An aspartate set among hydrophobic residues on a strand was the most distinctive residue of this site on a BrnT family toxin from Paraburkholderia. The binder was a nanobody (VHH), mutated in steps, each made on the running best. All structures and binding outcomes described here were computed, not measured.

Target sequence: MYNKSNGIEFDPAKDQINRSKHGVSLALAESFEWDSALDALDDRYAYGEPRFIAYGLISDRVYCLVYTLRGETLRAISLRKANKREVNDYVEQAHYRDAE

Starting nanobody: EVQLVESGGGLVQPGGSLTLSCAASGSTLIFAAMAWYRQAPGKKRELVAGIKAYGYTKYMDSVKGRFTISRDNAKNSVYLQMNSLRAEDTAVYYCAARNGLGPEYDYWGQGTLVTVSS

Predicted starting complex, target first:
Amino acid sequence: MYNKSNGIEFDPAKDQINRSKHGVSLALAESFEWDSALDALDDRYAYGEPRFIAYGLISDRVYCLVYTLRGETLRAISLRKANKREVNDYVEQAHYRDAE
Amino acid sequence: EVQLVESGGGLVQPGGSLTLSCAASGSTLIFAAMAWYRQAPGKKRELVAGIKAYGYTKYMDSVKGRFTISRDNAKNSVYLQMNSLRAEDTAVYYCAARNGLGPEYDYWGQGTLVTVSS
Repeated sequence: MYNKSNGIEFDPAKDQINRSKHGVSLALAESFEWDSALDALDDRYAYGEPRFIAYGLISDRVYCLVYTLRGETLRAISLRKANKREVNDYVEQAHYRDAE
Repeated sequence: EVQLVESGGGLVQPGGSLTLSCAASGSTLIFAAMAWYRQAPGKKRELVAGIKAYGYTKYMDSVKGRFTISRDNAKNSVYLQMNSLRAEDTAVYYCAARNGLGPEYDYWGQGTLVTVSS
């Protein structure tokens, strides 16, 4: 399993907000397991740059990471634990992808 | 509208190399994932390699170490470098792209034929 183990950046101001709102530092995104992640384009709003939503594992827990790309650099915008419904959806989708 | 156009297919001898390219037109958005699929006569279409927007890659077992997928997000393009080609690699190769979670791909190219023959 290969993950991008470093090279994640984040705005310190957004990290402070993320810790306040979600109890998690954006730095934890360095441990995100991309091999098993499910991601999609985040087009919920008209952003000035493209954003993506990913669901994936950090230490056996499903997290939701919102990120953008600056060239080849991943920039974390928000990170939180997935709720129960999202965890269930993640598990079901992971089984479906494996069967394919 | 979004169109994917493959190029780079052709006739090559076993052990040879080819580079496939796929360019997207009609959109400047970065796709969440892009992939190469292939389909040989009488066989099911199969995933060859996939690549995520941030660069994570996956390969089918039979091509690991021989094929390399890459993408250029600024150009909305994906590439497949194929080395050490074998007769079993003969197929029509399709470029695919998606914005959603998958596993289904939303956009497909028309395909480019790769023939590996001595």

Residues are numbered sequentially along each chain, not by an antibody scheme. In the starting model that aspartate, target Asp39, formed a salt bridge with binder Lys52 and a hydrogen bond through its backbone with binder Arg98. Binder Asn99 paired backbone to backbone with target Leu41, while binder Ile30, Ala32 and Ala53 gathered around target Phe52.

## Step 1: N99F and L101W

N99F and L101W, made together in CDR3, weakened predicted binding, and the starting design remained the running best. Binder Asn99 had lain against target Leu41, and binder Leu101 against target Leu38, Asp39 and Ala40. The double mutant could not be placed reliably on the target, so there were no new contacts to read, and neither mutation could be blamed alone.

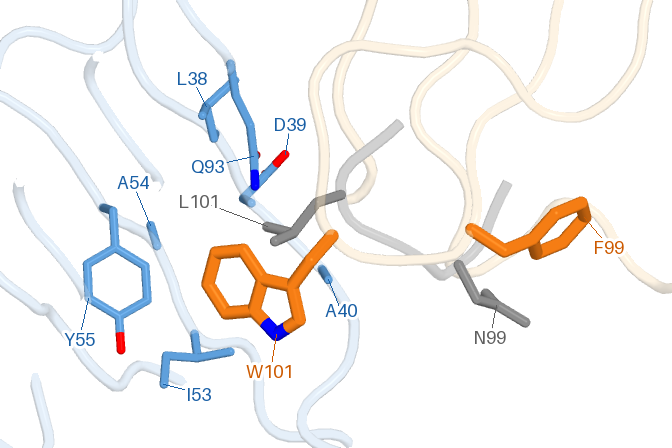
L101W and N99F near target Leu38, Asp39, Ile53 and Tyr55, with old side chains in gray, new ones in orange and target residues in blue. These views use one predicted model apiece and draw its polar contacts as dashes; the text follows the consensus of the predictions, so the two can differ.

## Step 2: L101F

With L101F alone, predicted binding was far stronger, and this became the running best. Binder Phe101 kept the leucine's contacts with target Leu38, Asp39 and Ala40 and extended to target Ile53 and Tyr55. Its backbone also gained a hydrogen bond to target Arg97. The larger, flat ring probably covered a hydrophobic patch that leucine had only partly filled.

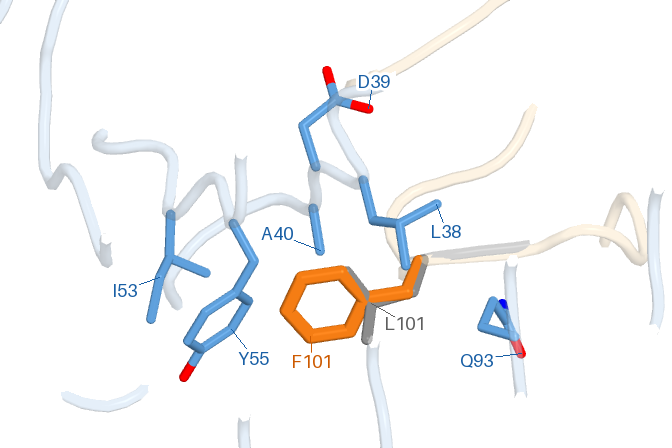
L101F among target Leu38, Asp39, Ala40, Ile53 and Tyr55.

## Step 3: R98H

The CDR3 mutation R98H ranked far lower and was dropped. In the running best, binder Arg98 made both a salt bridge to target Asp39 and a hydrogen bond to its backbone, although it sat near the like charge of target Arg97. The histidine variant gave no dependable model of the complex. Histidine is shorter and mostly neutral, and probably could not reproduce that double hold.

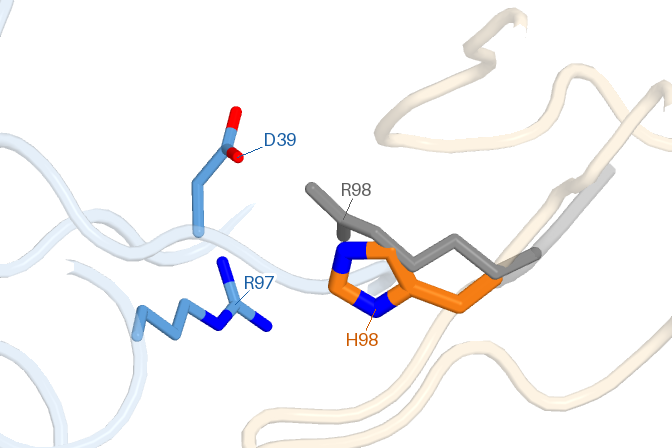
R98H beside target Asp39 and Arg97.

## Step 4: I30L and R98K

Pairing I30L in CDR1 with R98K was computed to be highly unfavorable, and neither was kept. Binder Leu30 touched target Pro50 and Phe52 just as isoleucine had, but binder Lys98 made no lasting contact with the target. Binder Lys52 also stopped resting against target Asp39, and binder Phe101 lost its hydrogen bond to target Arg97.

The contacts pointed toward position 98, though the pair did not isolate it. Positive charge alone may have been insufficient there, since lysine lacks the flat guanidinium group that lets arginine donate hydrogen bonds across a broad span.

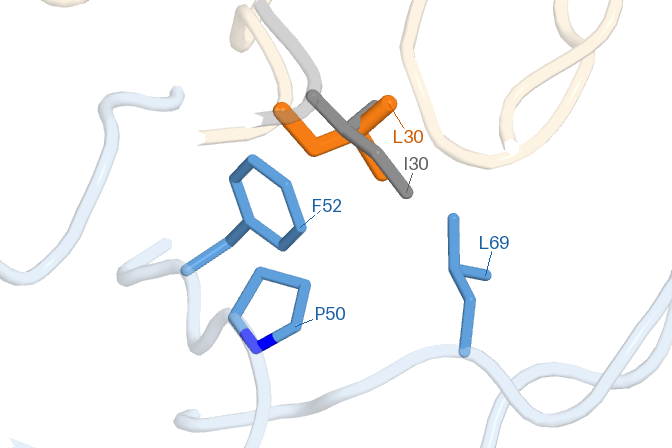
I30L next to target Pro50, Phe52 and Leu69.

## Step 5: A32G

A32G, in CDR1, made predicted binding much weaker and was discarded. Binder Ala32 had nestled against target Ala40 and Phe52, whereas glycine only grazed target Asp39 and Phe52. The nanobody shifted, and target Asp39 lost both its packing with binder Lys52 and its salt bridge with binder Arg98. The alanine methyl apparently helped seat the wider interface, although glycine's extra flexibility could also have mattered.

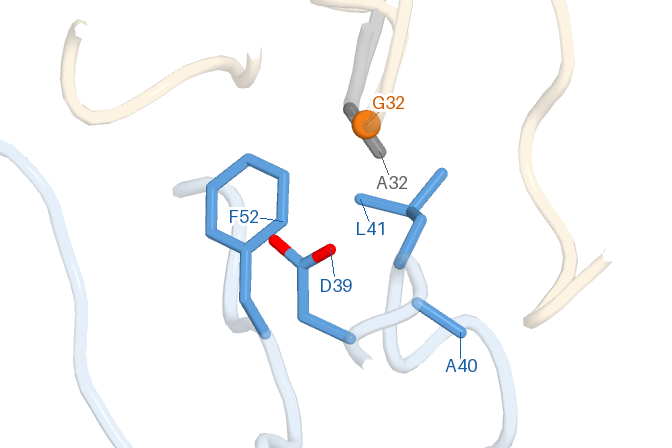
A32G facing target Asp39, Ala40, Leu41 and Phe52.

## Step 6: A53L and N99W

The variant carrying A53L in CDR2 and N99W in CDR3 ranked far lower, leaving the running best unchanged. Binder Ala53 had touched target Phe52, and binder Asn99 had been paired with target Leu41. No trustworthy arrangement emerged for the mutant. Both mutations added bulk where the chains were already close, so crowding was plausible at either position.

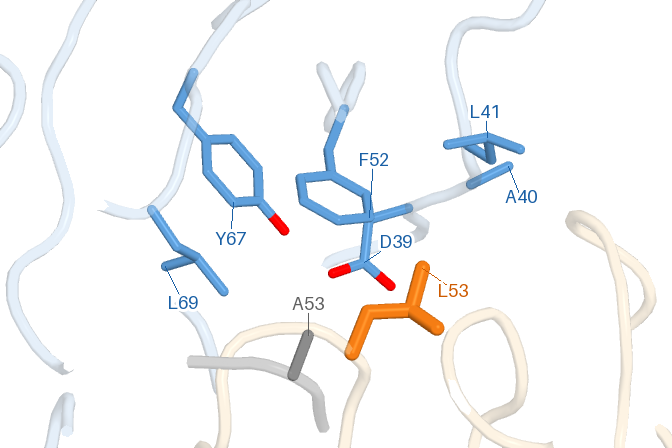
A53L near target Phe52, Tyr67 and Leu69.

## Step 7: Y56G and F101R

Predicted binding was far weaker when Y56G in CDR2 was combined with F101R, and both were set aside. Binder Tyr56 had leaned on target Asp35, while glycine held no consistent contact. Binder Arg101 still lay along target Leu38, Asp39, Ala40 and Tyr55, but lost target Ile53 and the hydrogen bond to target Arg97. Binder Lys52 no longer pressed against target Asp39.

New contacts joined binder Tyr54, Lys58 and Pro103 to target Leu69, Arg97 and Glu100, respectively. They evidently did not make up for the loss of two aromatic rings, whose separate costs this step could not resolve.

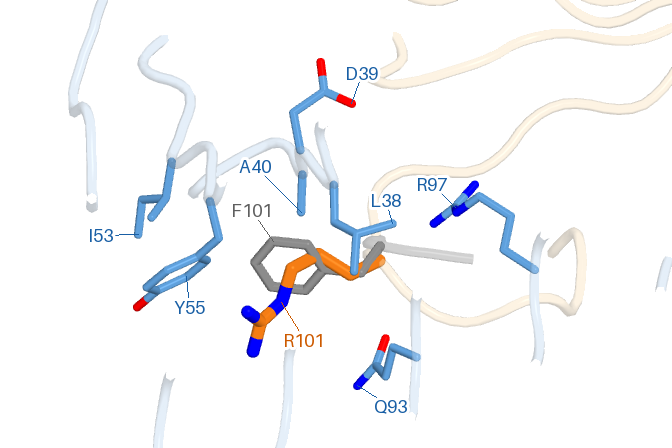
F101R among target Leu38, Asp39, Ile53, Tyr55 and Arg97.

## Step 8: L29V

L29V, in CDR1, left predicted binding about the same and was not carried forward. Both leucine and valine at binder position 29 touched target Leu41. The shorter hydrophobic side chain seemed sufficient for that contact while adding nothing new.

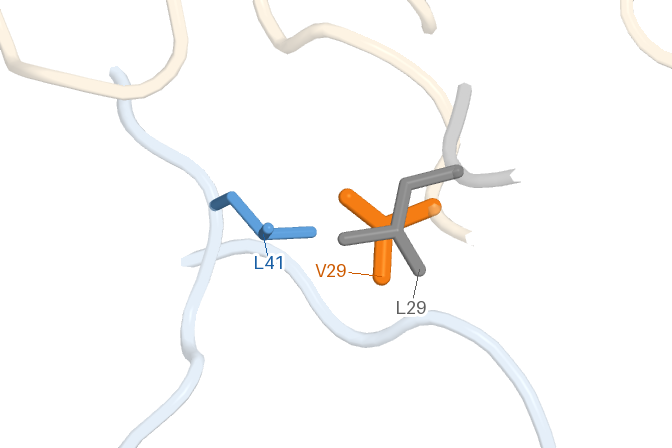
L29V beside target Leu41.

## Step 9: A32E

A32E was computed to be strongly unfavorable, so alanine stayed. The mutant could not be positioned with any certainty. Binder Ala32 had fitted against target Ala40 and Phe52, and glutamate would probably have forced a long, charged side chain into that small nonpolar space, close to the negative charge of target Asp39.

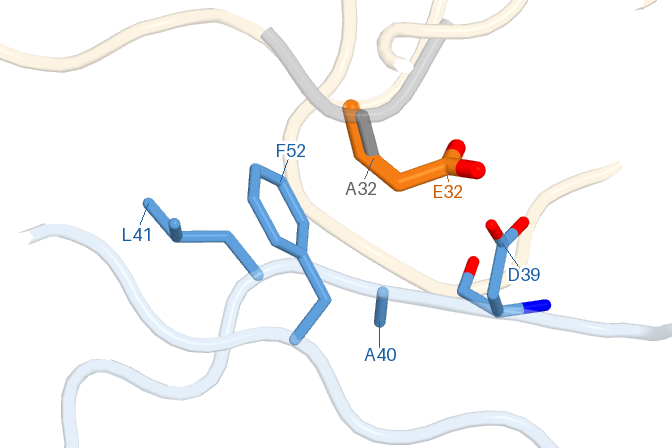
A32E facing target Asp39, Ala40, Leu41 and Phe52.

## Step 10: N99Y

On its own, N99Y ranked far lower and was rejected. As with the phenylalanine and tryptophan variants at this position, no reliable complex resulted, but here the loss belonged to position 99 alone. The hydrogen bond from binder Asn99 to target Leu41 used only backbone atoms, which tyrosine also has. The likelier problem was therefore a ring too bulky to let the two backbones meet, or a change in the shape of the loop.

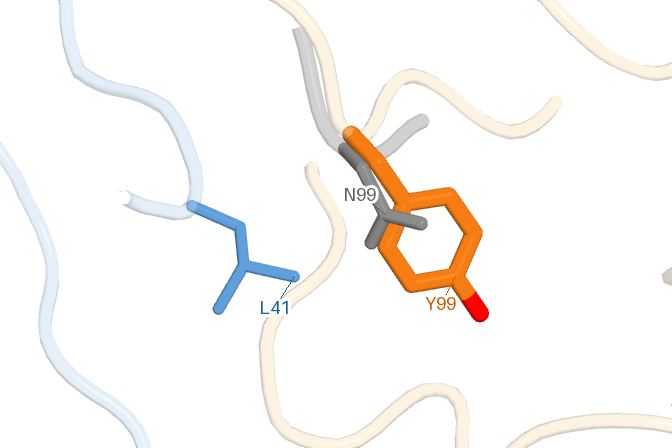
N99Y next to target Leu41.

## Step 11: F101R

F101R, this time without a partner, gave much weaker predicted binding, and phenylalanine was retained. The mutant's placement was too uncertain for its contacts to be read. Binder Phe101 had covered a largely nonpolar patch including target Leu38, Ile53 and Tyr55, which presumably suited a flexible, charged side chain poorly despite the nearby target Asp39. This mutation alone could have accounted for the outcome of step 7.

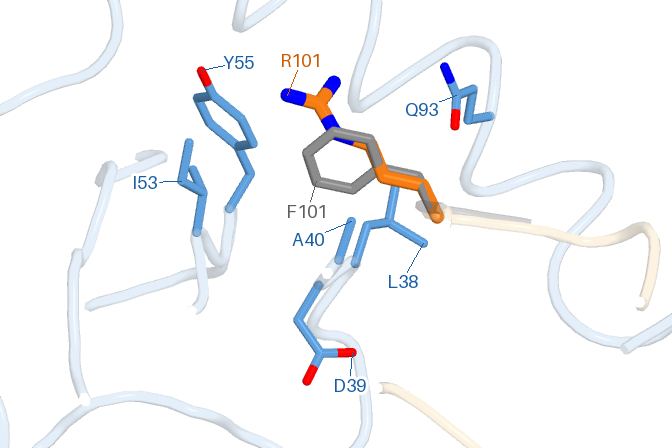
F101R near target Leu38, Asp39, Ala40, Ile53 and Tyr55.

## Step 12: Y54A and F101W

Together, Y54A in CDR2 and F101W ranked higher, and both entered the running best. Binder Ala54 still touched target Trp34 and Tyr67 but gave up the tyrosine's contact with target Leu74. Binder Trp101 kept every contact of the phenylalanine, and the backbone of binder Gly102 gained a hydrogen bond to target Arg97.

The broader indole may have covered the patch more fully, but neither mutation could be credited separately. Tryptophan's acceptance here, taken with step 10, suggested that N99F had been the trouble in step 1.

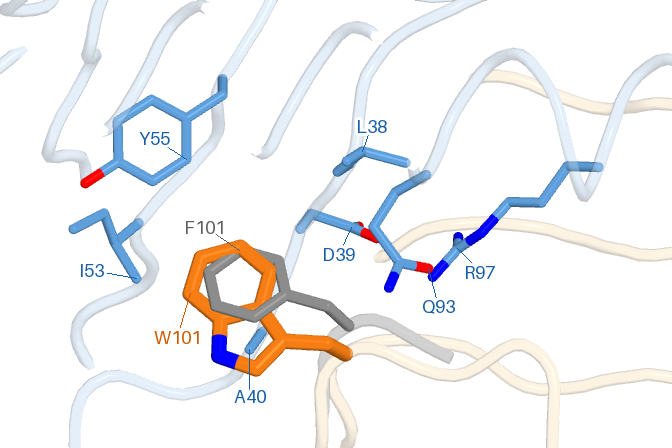
F101W among target Leu38, Asp39, Ile53, Tyr55 and Arg97.

## Step 13: A54P

A54P strengthened predicted binding and was carried forward. Binder Pro54 held on to target Trp34 and Tyr67 and recovered the contact with target Leu74. Its compact ring thus reached the same hydrophobic cluster that tyrosine had, with much less bulk. Proline also restricts the backbone and may have steadied CDR2, an effect that contacts alone could not show.

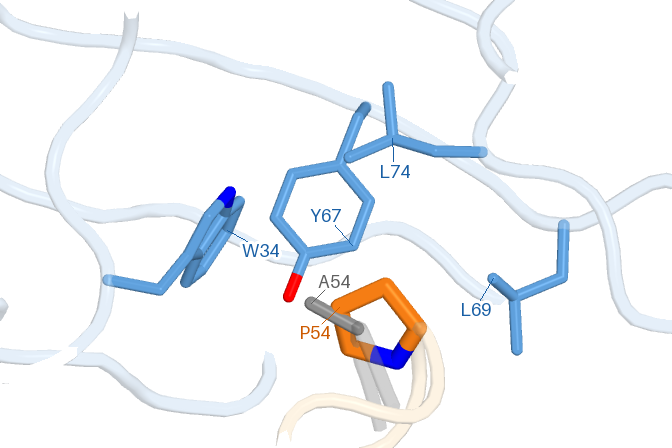
A54P beside target Trp34, Tyr67, Leu69 and Leu74.

## Step 14: N99F and P103M

The CDR3 pair N99F and P103M was computed to be very unfavorable and was not adopted. Binder Asn99 had met target Leu41, and binder Pro103 had rested on target Tyr96 and Arg97, in a helix. The mutant yielded no credible binding arrangement. Since every other variant with an aromatic residue at position 99 had also ranked lower, this step said little about methionine at 103.

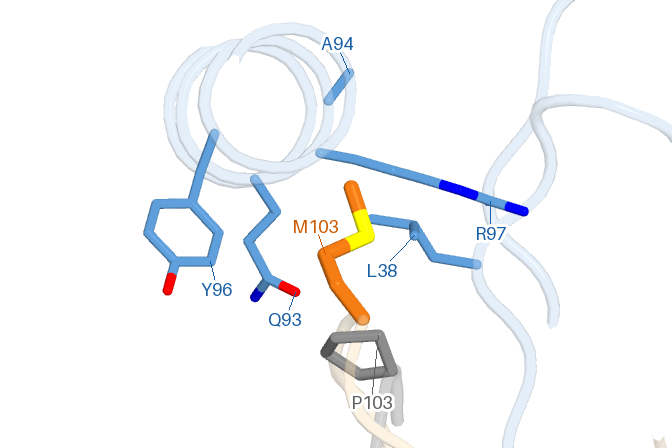
P103M near target Leu38, Gln93, Tyr96 and Arg97.

## Step 15: A32F

With A32F the design ranked far lower, and the running best stood. No well-defined complex was obtained. Phenylalanine is nonpolar like target Ala40 and Phe52, but was probably too large for the space beside them. Together with the glycine and glutamate results, this suggested that binder position 32 needed a side chain close to a methyl group in size.

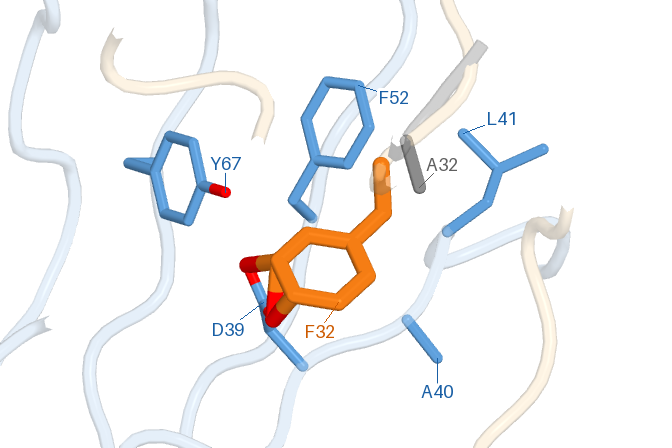
A32F facing target Ala40, Leu41, Phe52 and Tyr67.

## Step 16: Y56G and G102S

Y56G with G102S in CDR3 left predicted binding far weaker, and neither was kept. In the running best, binder Tyr56 lay against target Trp34, and the backbone of binder Gly102 was hydrogen bonded to target Arg97. The mutant's position on the target remained unresolved. Removing the ring may have cost packing, or serine may have disturbed a backbone shape suited to glycine, but neither mutation was tried alone.

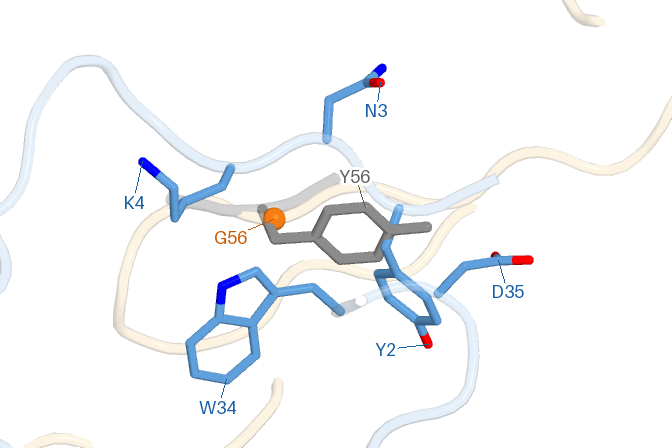
Y56G near target Trp34 and Asp35.

## The resulting design

The overall best was the design from step 13, which differed from the start by Y54P and L101W. It ranked far higher than the start, and its predicted interface was of moderate confidence.

Final nanobody: EVQLVESGGGLVQPGGSLTLSCAASGSTLIFAAMAWYRQAPGKKRELVAGIKAPGYTKYMDSVKGRFTISRDNAKNSVYLQMNSLRAEDTAVYYCAARNGWGPEYDYWGQGTLVTVSS

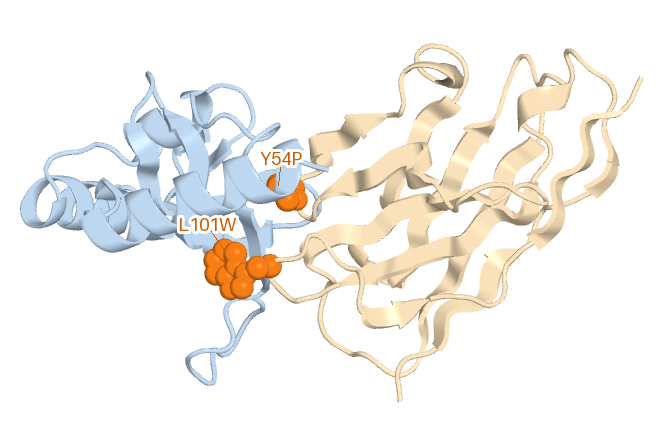
The whole final complex, with the target in pale blue, the binder in pale orange and the side chains changed by Y54P and L101W as orange spheres.

## What the predictions favored

The predictions favored a binder fitted closely to the target strand from Leu38 to Leu41. Binder Lys52 and Arg98 formed salt bridges with target Asp39, and binder Asn99 paired with the backbone of target Leu41. Binder position 101 did best with a large aromatic side chain reaching target Ile53 and Tyr55, while its backbone and that of binder Gly102 engaged target Arg97. Around target Phe52, the models preferred alanine at binder position 32, alongside binder Ile30 and Ala53. Compact, nonpolar proline suited binder position 54, against target Trp34, Tyr67 and Leu74, and binder position 29 accepted leucine or valine.

The predictions argued against aromatic residues at binder position 99, arginine at 101, replacing Arg98, and glycine, glutamate or phenylalanine at 32. Mutations at binder positions 30, 53, 56, 102 and 103 appeared only in pairs that ranked lower, so their individual requirements remained open.